Nanobody design against ribosomal protein bS20

The target is bS20, a protein of the small ribosomal subunit, from a bacterium of the FCB group. The site lies on two helical stretches rich in arginine and lysine, and the binder is a 112-residue nanobody. All structures and binding effects described here are computed; none comes from a measurement.

Target sequence: MVREPRSPSARTAGRERRFPRFEKRELPVPTLKASKKSLRQARQRRIRNKGAMSTMRGAIKRVRQAGDGESARAALSSAISIIDRTVRKGVLHANTGSRYKSRLSRHVQKLG

Starting binder sequence: EVQLVESGGGLVQAGGSLRLSCVASGIGSSLDFMAWYRQPPGNERDWVATIFDDYTFYADSVKGRFTVSRDNAKNTLYLQMNSLEPEDTATYYCWDFFKDIWGQGTLVTVSS

Numbering is sequential along each chain and follows no antibody scheme. The site spans target residues Arg43 to Arg62 and Ser78 to Lys89, and the binder meets it with both its CDR loops and its framework. Each variant makes one replacement in the best design so far and is compared with that design.

Variant 1. T56W replaces the binder's Thr56 in CDR2, whose backbone hydrogen-bonds to target Arg62. Given T56W, the model expects greatly diminished binding, and the starting design stays. The variant cannot be placed reliably on the target. A backbone bond needs no particular side chain, so the bulky indole may instead crowd the interface or distort the loop.

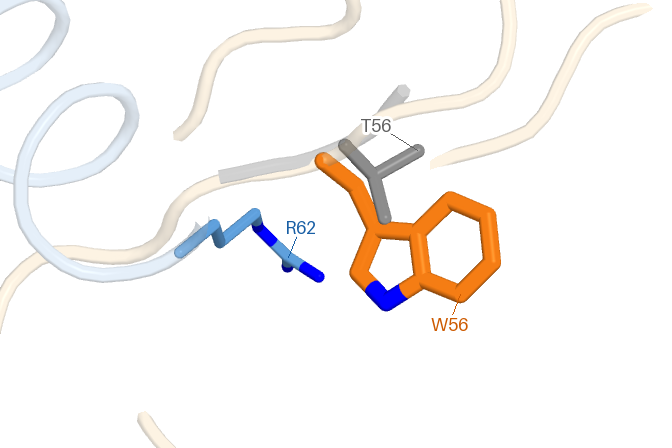
T56W beside target Arg62, with the old side chain gray, the new one orange and target residues blue. Only one of the repeated predictions is pictured each time, with dashes for its possible hydrogen bonds; the text follows the consensus of the predictions, so the two can differ.

Variant 2. F33W enlarges the binder's Phe33 in CDR1, which rests against target Ile82 and Arg85. The variant is predicted to bind better and becomes the best design so far. Trp33 keeps the same partners, and binder Phe57 gains contact with target Arg62. The broader ring probably covers more of Ile82 and the nonpolar stem of Arg85.

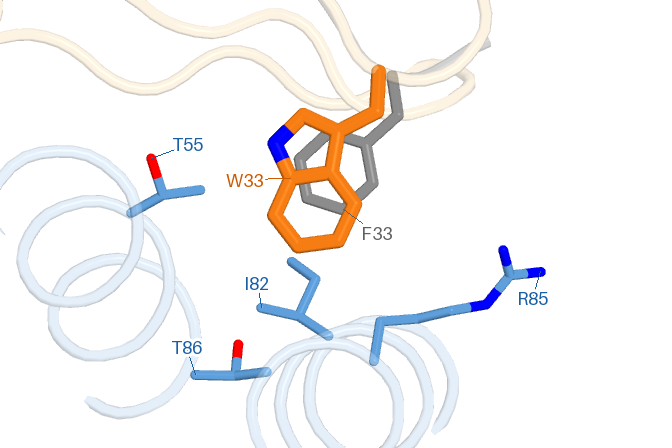
F33W with target Thr55, Ile82, Arg85 and Thr86.

Variant 3. F52Y adds a hydroxyl to the binder's Phe52 in CDR2, which lies against target Ser81 and Ile82. Predicted binding under F52Y is improved, and the replacement is carried forward with F33W. Tyr52 keeps those contacts, hydrogen-bonds to Ser81 and reaches Arg85, while binder Trp33 gains target Ala52 and Thr55. These gains apparently outweigh the loss of binder Arg45's contact with target Ile47 and binder Tyr55's bond to the backbone of target Ala74.

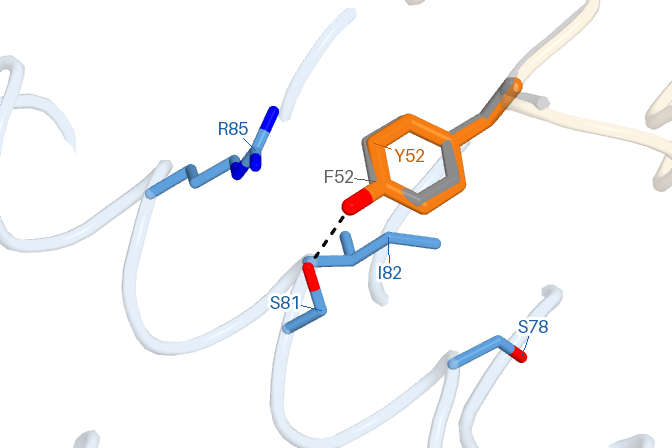
F52Y with target Ser78, Ser81, Ile82 and Arg85.

Variant 4. D100G removes the side chain of the binder's Asp100 in CDR3, which lies against target Arg48 and forms a salt bridge with it. This variant is predicted to be a much weaker binder and is dropped. No dependable bound arrangement emerges. Losing a negative charge opposite so basic a surface is a likely cause, though glycine may also loosen the loop.

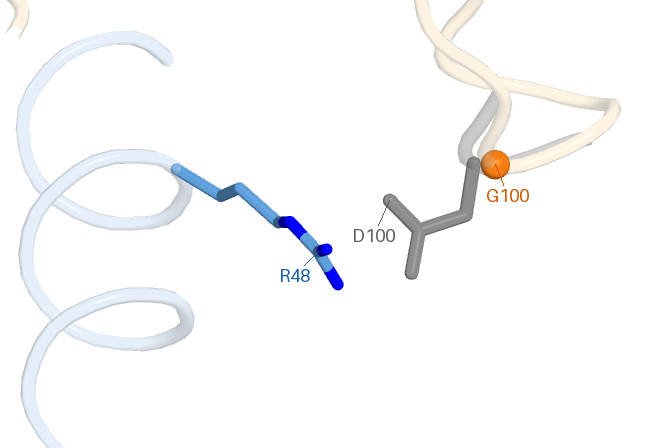
D100G laid onto the earlier design's pose, with target Arg48.

Variant 5. Y52S shrinks the binder's Tyr52, which hydrogen-bonds to target Ser81 and touches Ile82 and Arg85. Given Y52S, the model expects far poorer binding, so tyrosine stays. The complex is too uncertain to read contacts from. Serine keeps a hydroxyl but probably cannot reach the same partners, and it offers almost no nonpolar surface to Ile82.

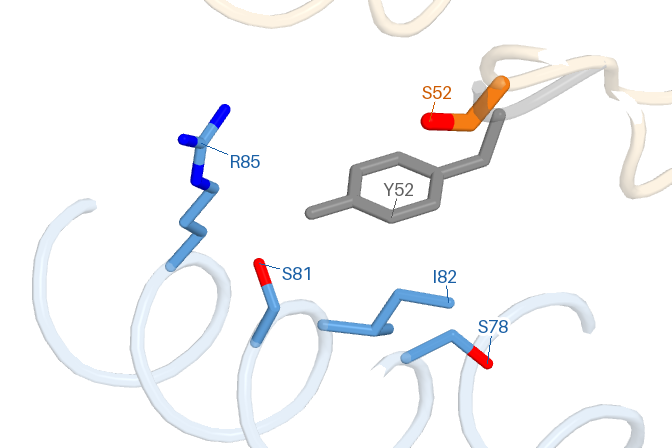
Y52S laid onto the earlier design's pose, with target Ser78, Ser81, Ile82 and Arg85.

Variant 6. W33V puts a small branched residue in place of the binder's Trp33, which spans target Ala52, Thr55 and Ile82. The prediction is much worse binding, and the variant is set aside. Val33 retains only Ile82. Binder Tyr52 loses its bond to target Ser81 and now meets Ala59 and Ser78, among other rearrangements. Valine seems too short to bridge the two helical stretches.

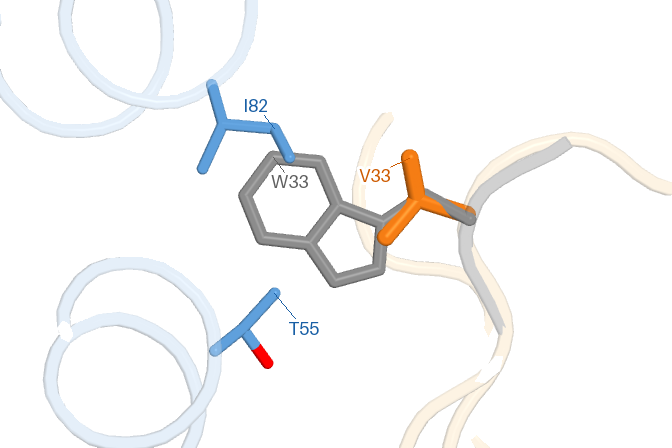
W33V with target Thr55 and Ile82, the old binder laid onto the new pose.

Variant 7. F97I replaces the binder's Phe97 in CDR3, which sits against target Ala52 and Lys89. Predicted binding under F97I is severely impaired, and phenylalanine is kept. The model finds no convincing placement. Isoleucine is also hydrophobic, so the loss suggests a need for the ring's reach or flat shape.

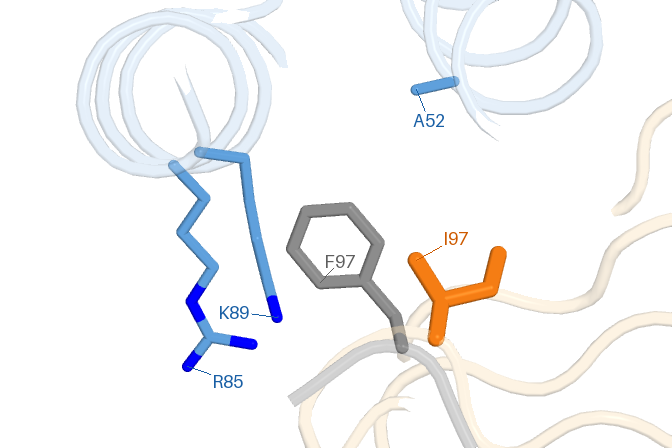
F97I with target Ala52, Arg85 and Lys89.

Variant 8. T50Y enlarges the binder's Thr50 in CDR2, which nestles against target Thr55 and hydrogen-bonds to it. This variant is computed to be far weaker than the best design so far and is not kept. Its position on the target is unresolved. Tyrosine is probably too large for a spot so near the helix, with its hydroxyl too far out to make the same bond.

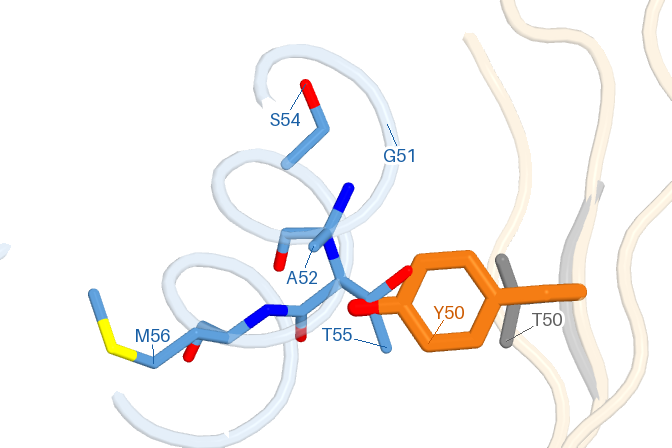
T50Y laid onto the earlier design's pose, with target Gly51, Ala52, Ser54, Thr55 and Met56.

Variant 9. F57L replaces the binder's Phe57 in CDR2, which covers target Thr55, Gly58, Ala59, Arg62 and Ile82. Given F57L, the model expects sharply diminished binding, so Phe57 remains. Leu57 holds only Thr55 and Gly58, and binder Trp33 loses target Ala52. Glycine and alanine leave a shallow patch on the helix, which a flat ring likely covers better than a branched chain.

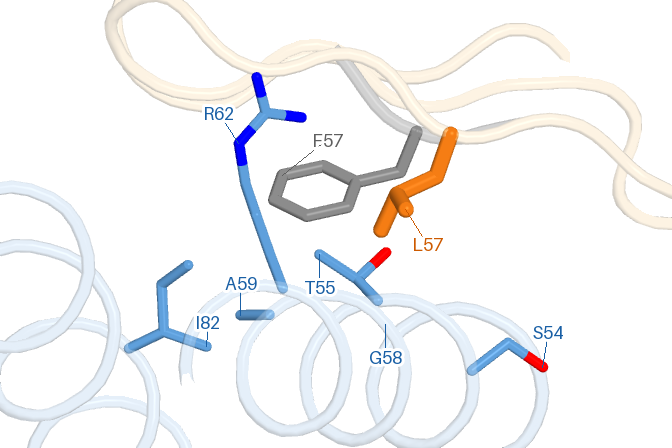
F57L with target Ser54, Thr55, Gly58, Ala59, Arg62 and Ile82.

Variant 10. F97H puts a smaller, polar ring at the binder's Phe97, the partner of target Ala52 and Lys89. The variant is predicted to bind much worse and is discarded. It yields no trustworthy complex. A ring alone appears insufficient, perhaps because histidine offers less nonpolar surface to the alanine and the lysine's carbon chain.

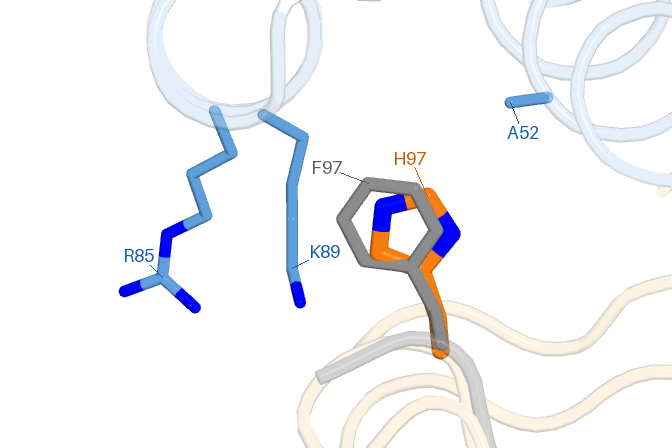
F97H laid onto the earlier design's pose, with target Ala52, Arg85 and Lys89.

Variant 11. Y52T shortens the binder's Tyr52, which bonds to target Ser81 and lies against Ile82 and Arg85. Predicted binding under Y52T is roughly preserved, and the best design so far stands. Thr52 only grazes Ile82, but binder Asp32 forms a salt bridge with target Arg85, and binder Asp54 hydrogen-bonds to target Ser78. These may compensate for the missing ring. The contacts do not explain why serine fares so differently, though threonine's extra methyl could help.

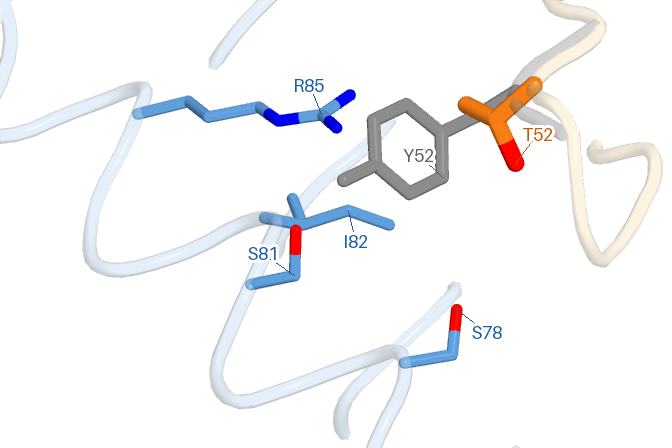
Y52T with target Ser78, Ser81, Ile82 and Arg85.

Variant 12. T50G strips the side chain from the binder's Thr50, which touches and hydrogen-bonds to target Thr55. This variant is a far weaker binder in the prediction, and threonine stays. The model cannot settle on a binding mode. Glycine has neither the hydroxyl nor the volume, so going smaller seems to suit this position no better than going larger.

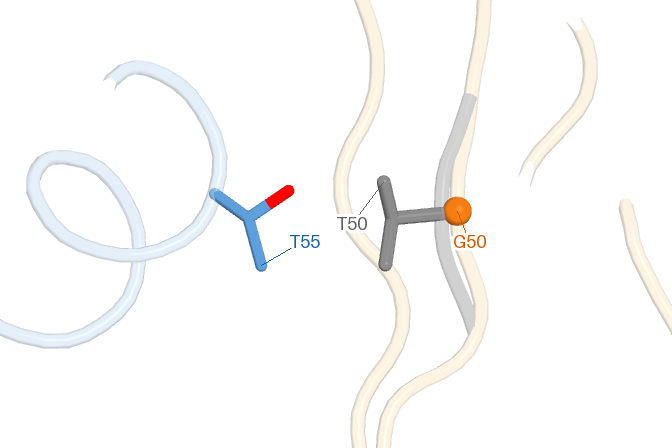
T50G laid onto the earlier design's pose, with target Thr55.

Variant 13. F97L puts leucine at the binder's Phe97, which contacts target Ala52 and Lys89. Given F97L, the model expects a large drop in binding, and the replacement is not adopted. Leu97 merely brushes target Arg48 and Lys89, while binder Trp33 loses target Ala52, Thr55 and Ile82. As with isoleucine, an aliphatic chain seems unable to fill the ring's space.

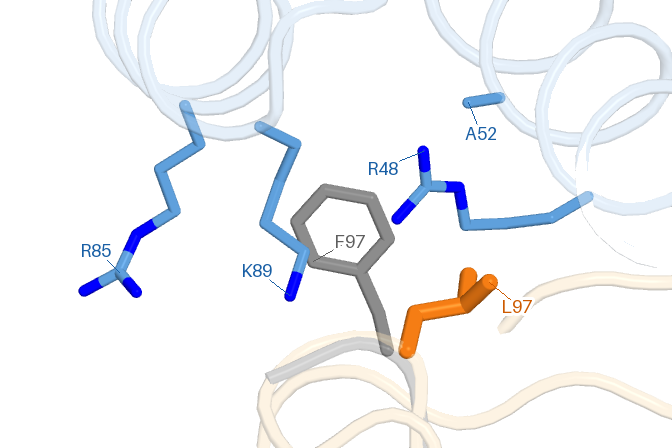
F97L with target Arg48, Ala52, Arg85 and Lys89.

Variant 14. F57Q puts a polar amide at the binder's Phe57, which lies over target Thr55, Gly58, Ala59, Arg62 and Ile82. Here the prediction is far worse binding, so the ring is retained. Gln57 makes only faint contact with target Ser54, Thr55 and Gly58. Binder Tyr55 trades target Ser78 for Gly58 and Ala59, which apparently cannot replace the broad nonpolar cover of phenylalanine.

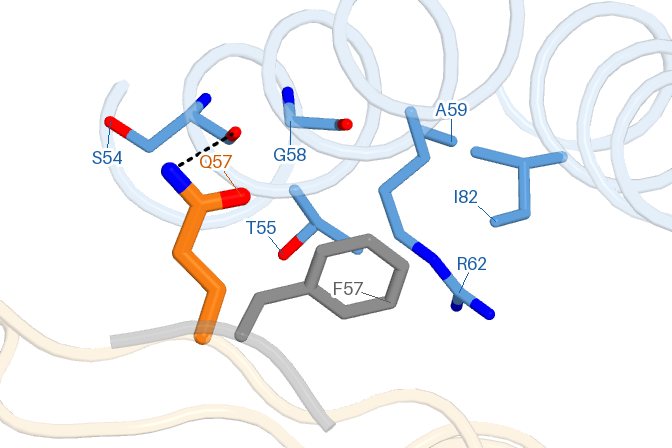
F57Q with target Ser54, Thr55, Gly58, Ala59, Arg62 and Ile82.

Variant 15. T50I keeps the branched shape of the binder's Thr50 but removes its hydroxyl, at the hydrogen bond to target Thr55. Predicted binding under T50I is heavily impaired, and the variant is dropped. No reliable placement is found. Together with tyrosine and glycine, this points to a need for a small hydrogen-bonding residue, although isoleucine's extra bulk may also count.

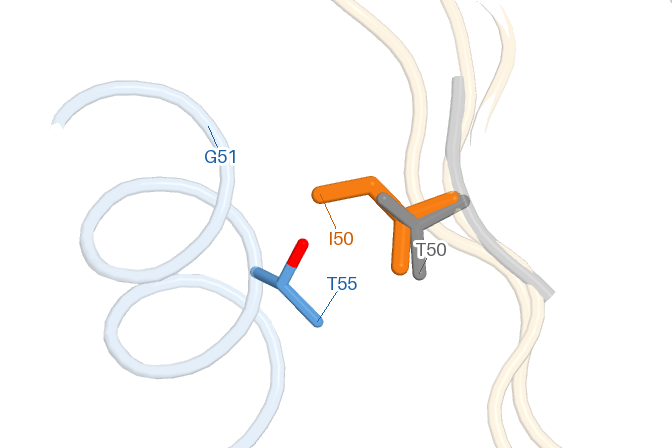
T50I laid onto the earlier design's pose, with target Gly51 and Thr55.

Variant 16. Y55L replaces the binder's Tyr55 in CDR2, which touches target Arg62 and Ser78. This variant is predicted to be a stronger binder and becomes the best design so far, alongside F33W and F52Y. Leu55 keeps only Arg62, and binder Arg45 regains target Ile47. Leucine may fit the arginine's stem more easily, but the contacts do not clearly account for the gain.

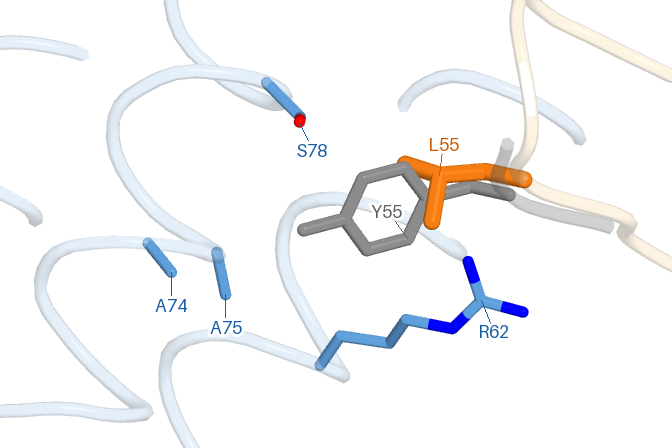
Y55L with target Arg62, Ala74, Ala75 and Ser78.

Variant 17. F97V shortens the binder's Phe97, which now touches target Ala52, Arg85 and Lys89. Given F97V, the model expects greatly diminished binding, and Phe97 stays. The binder shifts on the target, Val97 is left with a backbone hydrogen bond to Lys89, and binder Trp33 loses target Ala52, Thr55 and Ile82. The phenyl ring probably helps fix the binder's position.

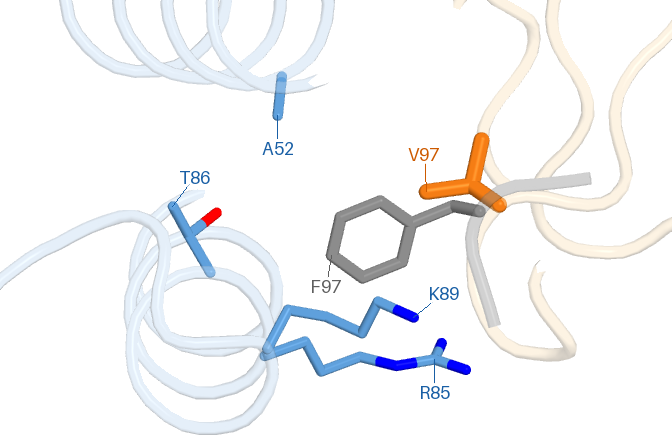
F97V with target Ala52, Arg85, Thr86 and Lys89.

Variant 18. W33Y substitutes a different aromatic for the binder's Trp33, which contacts target Ala52, Thr55 and Ile82. The variant is predicted to bind far worse, so tryptophan is kept. The model gives no credible complex. Since the starting design is placed with phenylalanine here, the smaller ring may be only part of the cause, and the hydroxyl may sit badly in this largely nonpolar spot.

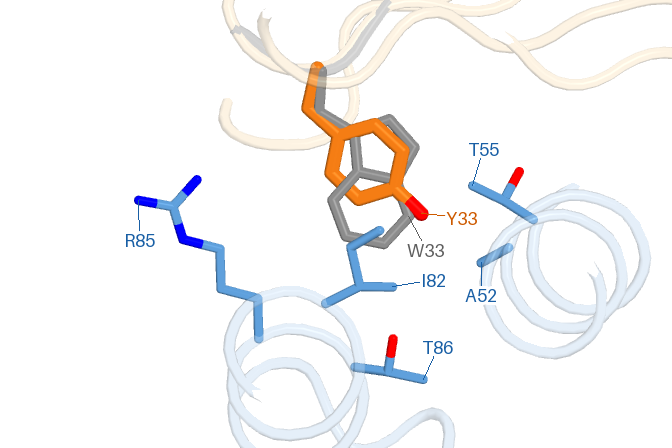
W33Y laid onto the earlier design's pose, with target Ala52, Thr55, Ile82, Arg85 and Thr86.

Variant 19. F98K puts a positive charge at the binder's Phe98 in CDR3, which leans on target Arg85 and hydrogen-bonds through its backbone to target Lys89. Predicted binding under F98K is about unchanged, and the replacement is not carried forward. Lys98 makes only light contact with both, perhaps leaving its charge in solvent. Binder Trp33 trades target Ala52, Thr55 and Ile82 for Arg85, so those same losses are unlikely to explain the F97L and F97V results alone.

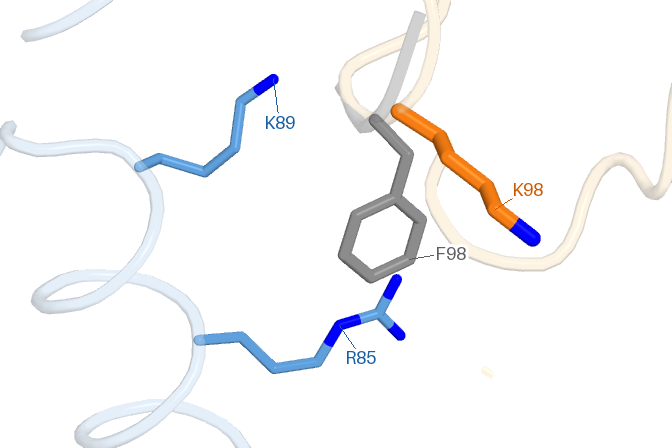
F98K with target Arg85 and Lys89.

The best design overall is variant 16, carrying F33W, F52Y and Y55L. It is predicted to bind far better than the starting design, with a confidently modelled interface.

Final binder sequence: EVQLVESGGGLVQAGGSLRLSCVASGIGSSLDWMAWYRQPPGNERDWVATIYDDLTFYADSVKGRFTVSRDNAKNTLYLQMNSLEPEDTATYYCWDFFKDIWGQGTLVTVSS

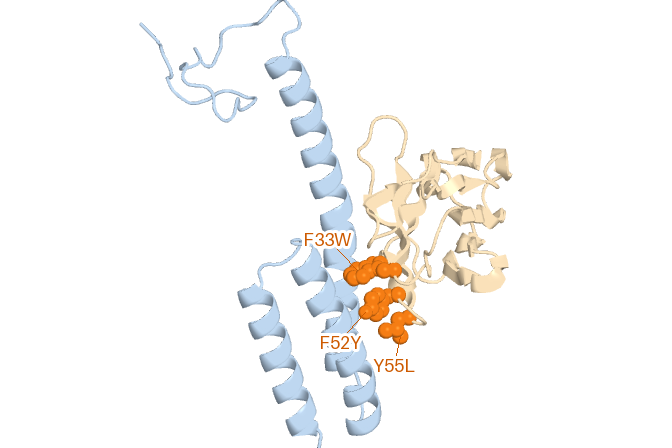
The whole final complex, with the target pale blue, the binder pale orange and the side chains that differ from the start as orange spheres.

The predictions favor a binder that lays large, mostly nonpolar rings across both helical stretches. Binder Trp33 covers target Ala52, Thr55 and Ile82, binder Phe57 covers the patch around target Gly58 and Ala59, and binder Phe97 spans target Ala52, Arg85 and Lys89. They disfavor valine or tyrosine at binder position 33, and every aliphatic or polar substitute tried at 57 and 97.

Among the polar contacts, the predictions favor binder Thr50 against target Thr55 and binder Asp100 against target Arg48. Larger residues at 50, glycine at 50 or 100, and tryptophan at 56 are best avoided. The framework also contributes in the model, with binder Glu44 pairing with target Arg43 and Arg46, and binder Tyr37 and Trp47 flanking target Gly51, but these positions are untested.

There is more latitude elsewhere in the binder. At 52 the predictions favor tyrosine, bonded to target Ser81 and Arg85, with threonine about equal and serine far worse. At 55 they prefer leucine to tyrosine against target Arg62, and at 98 they accept lysine about as readily as phenylalanine.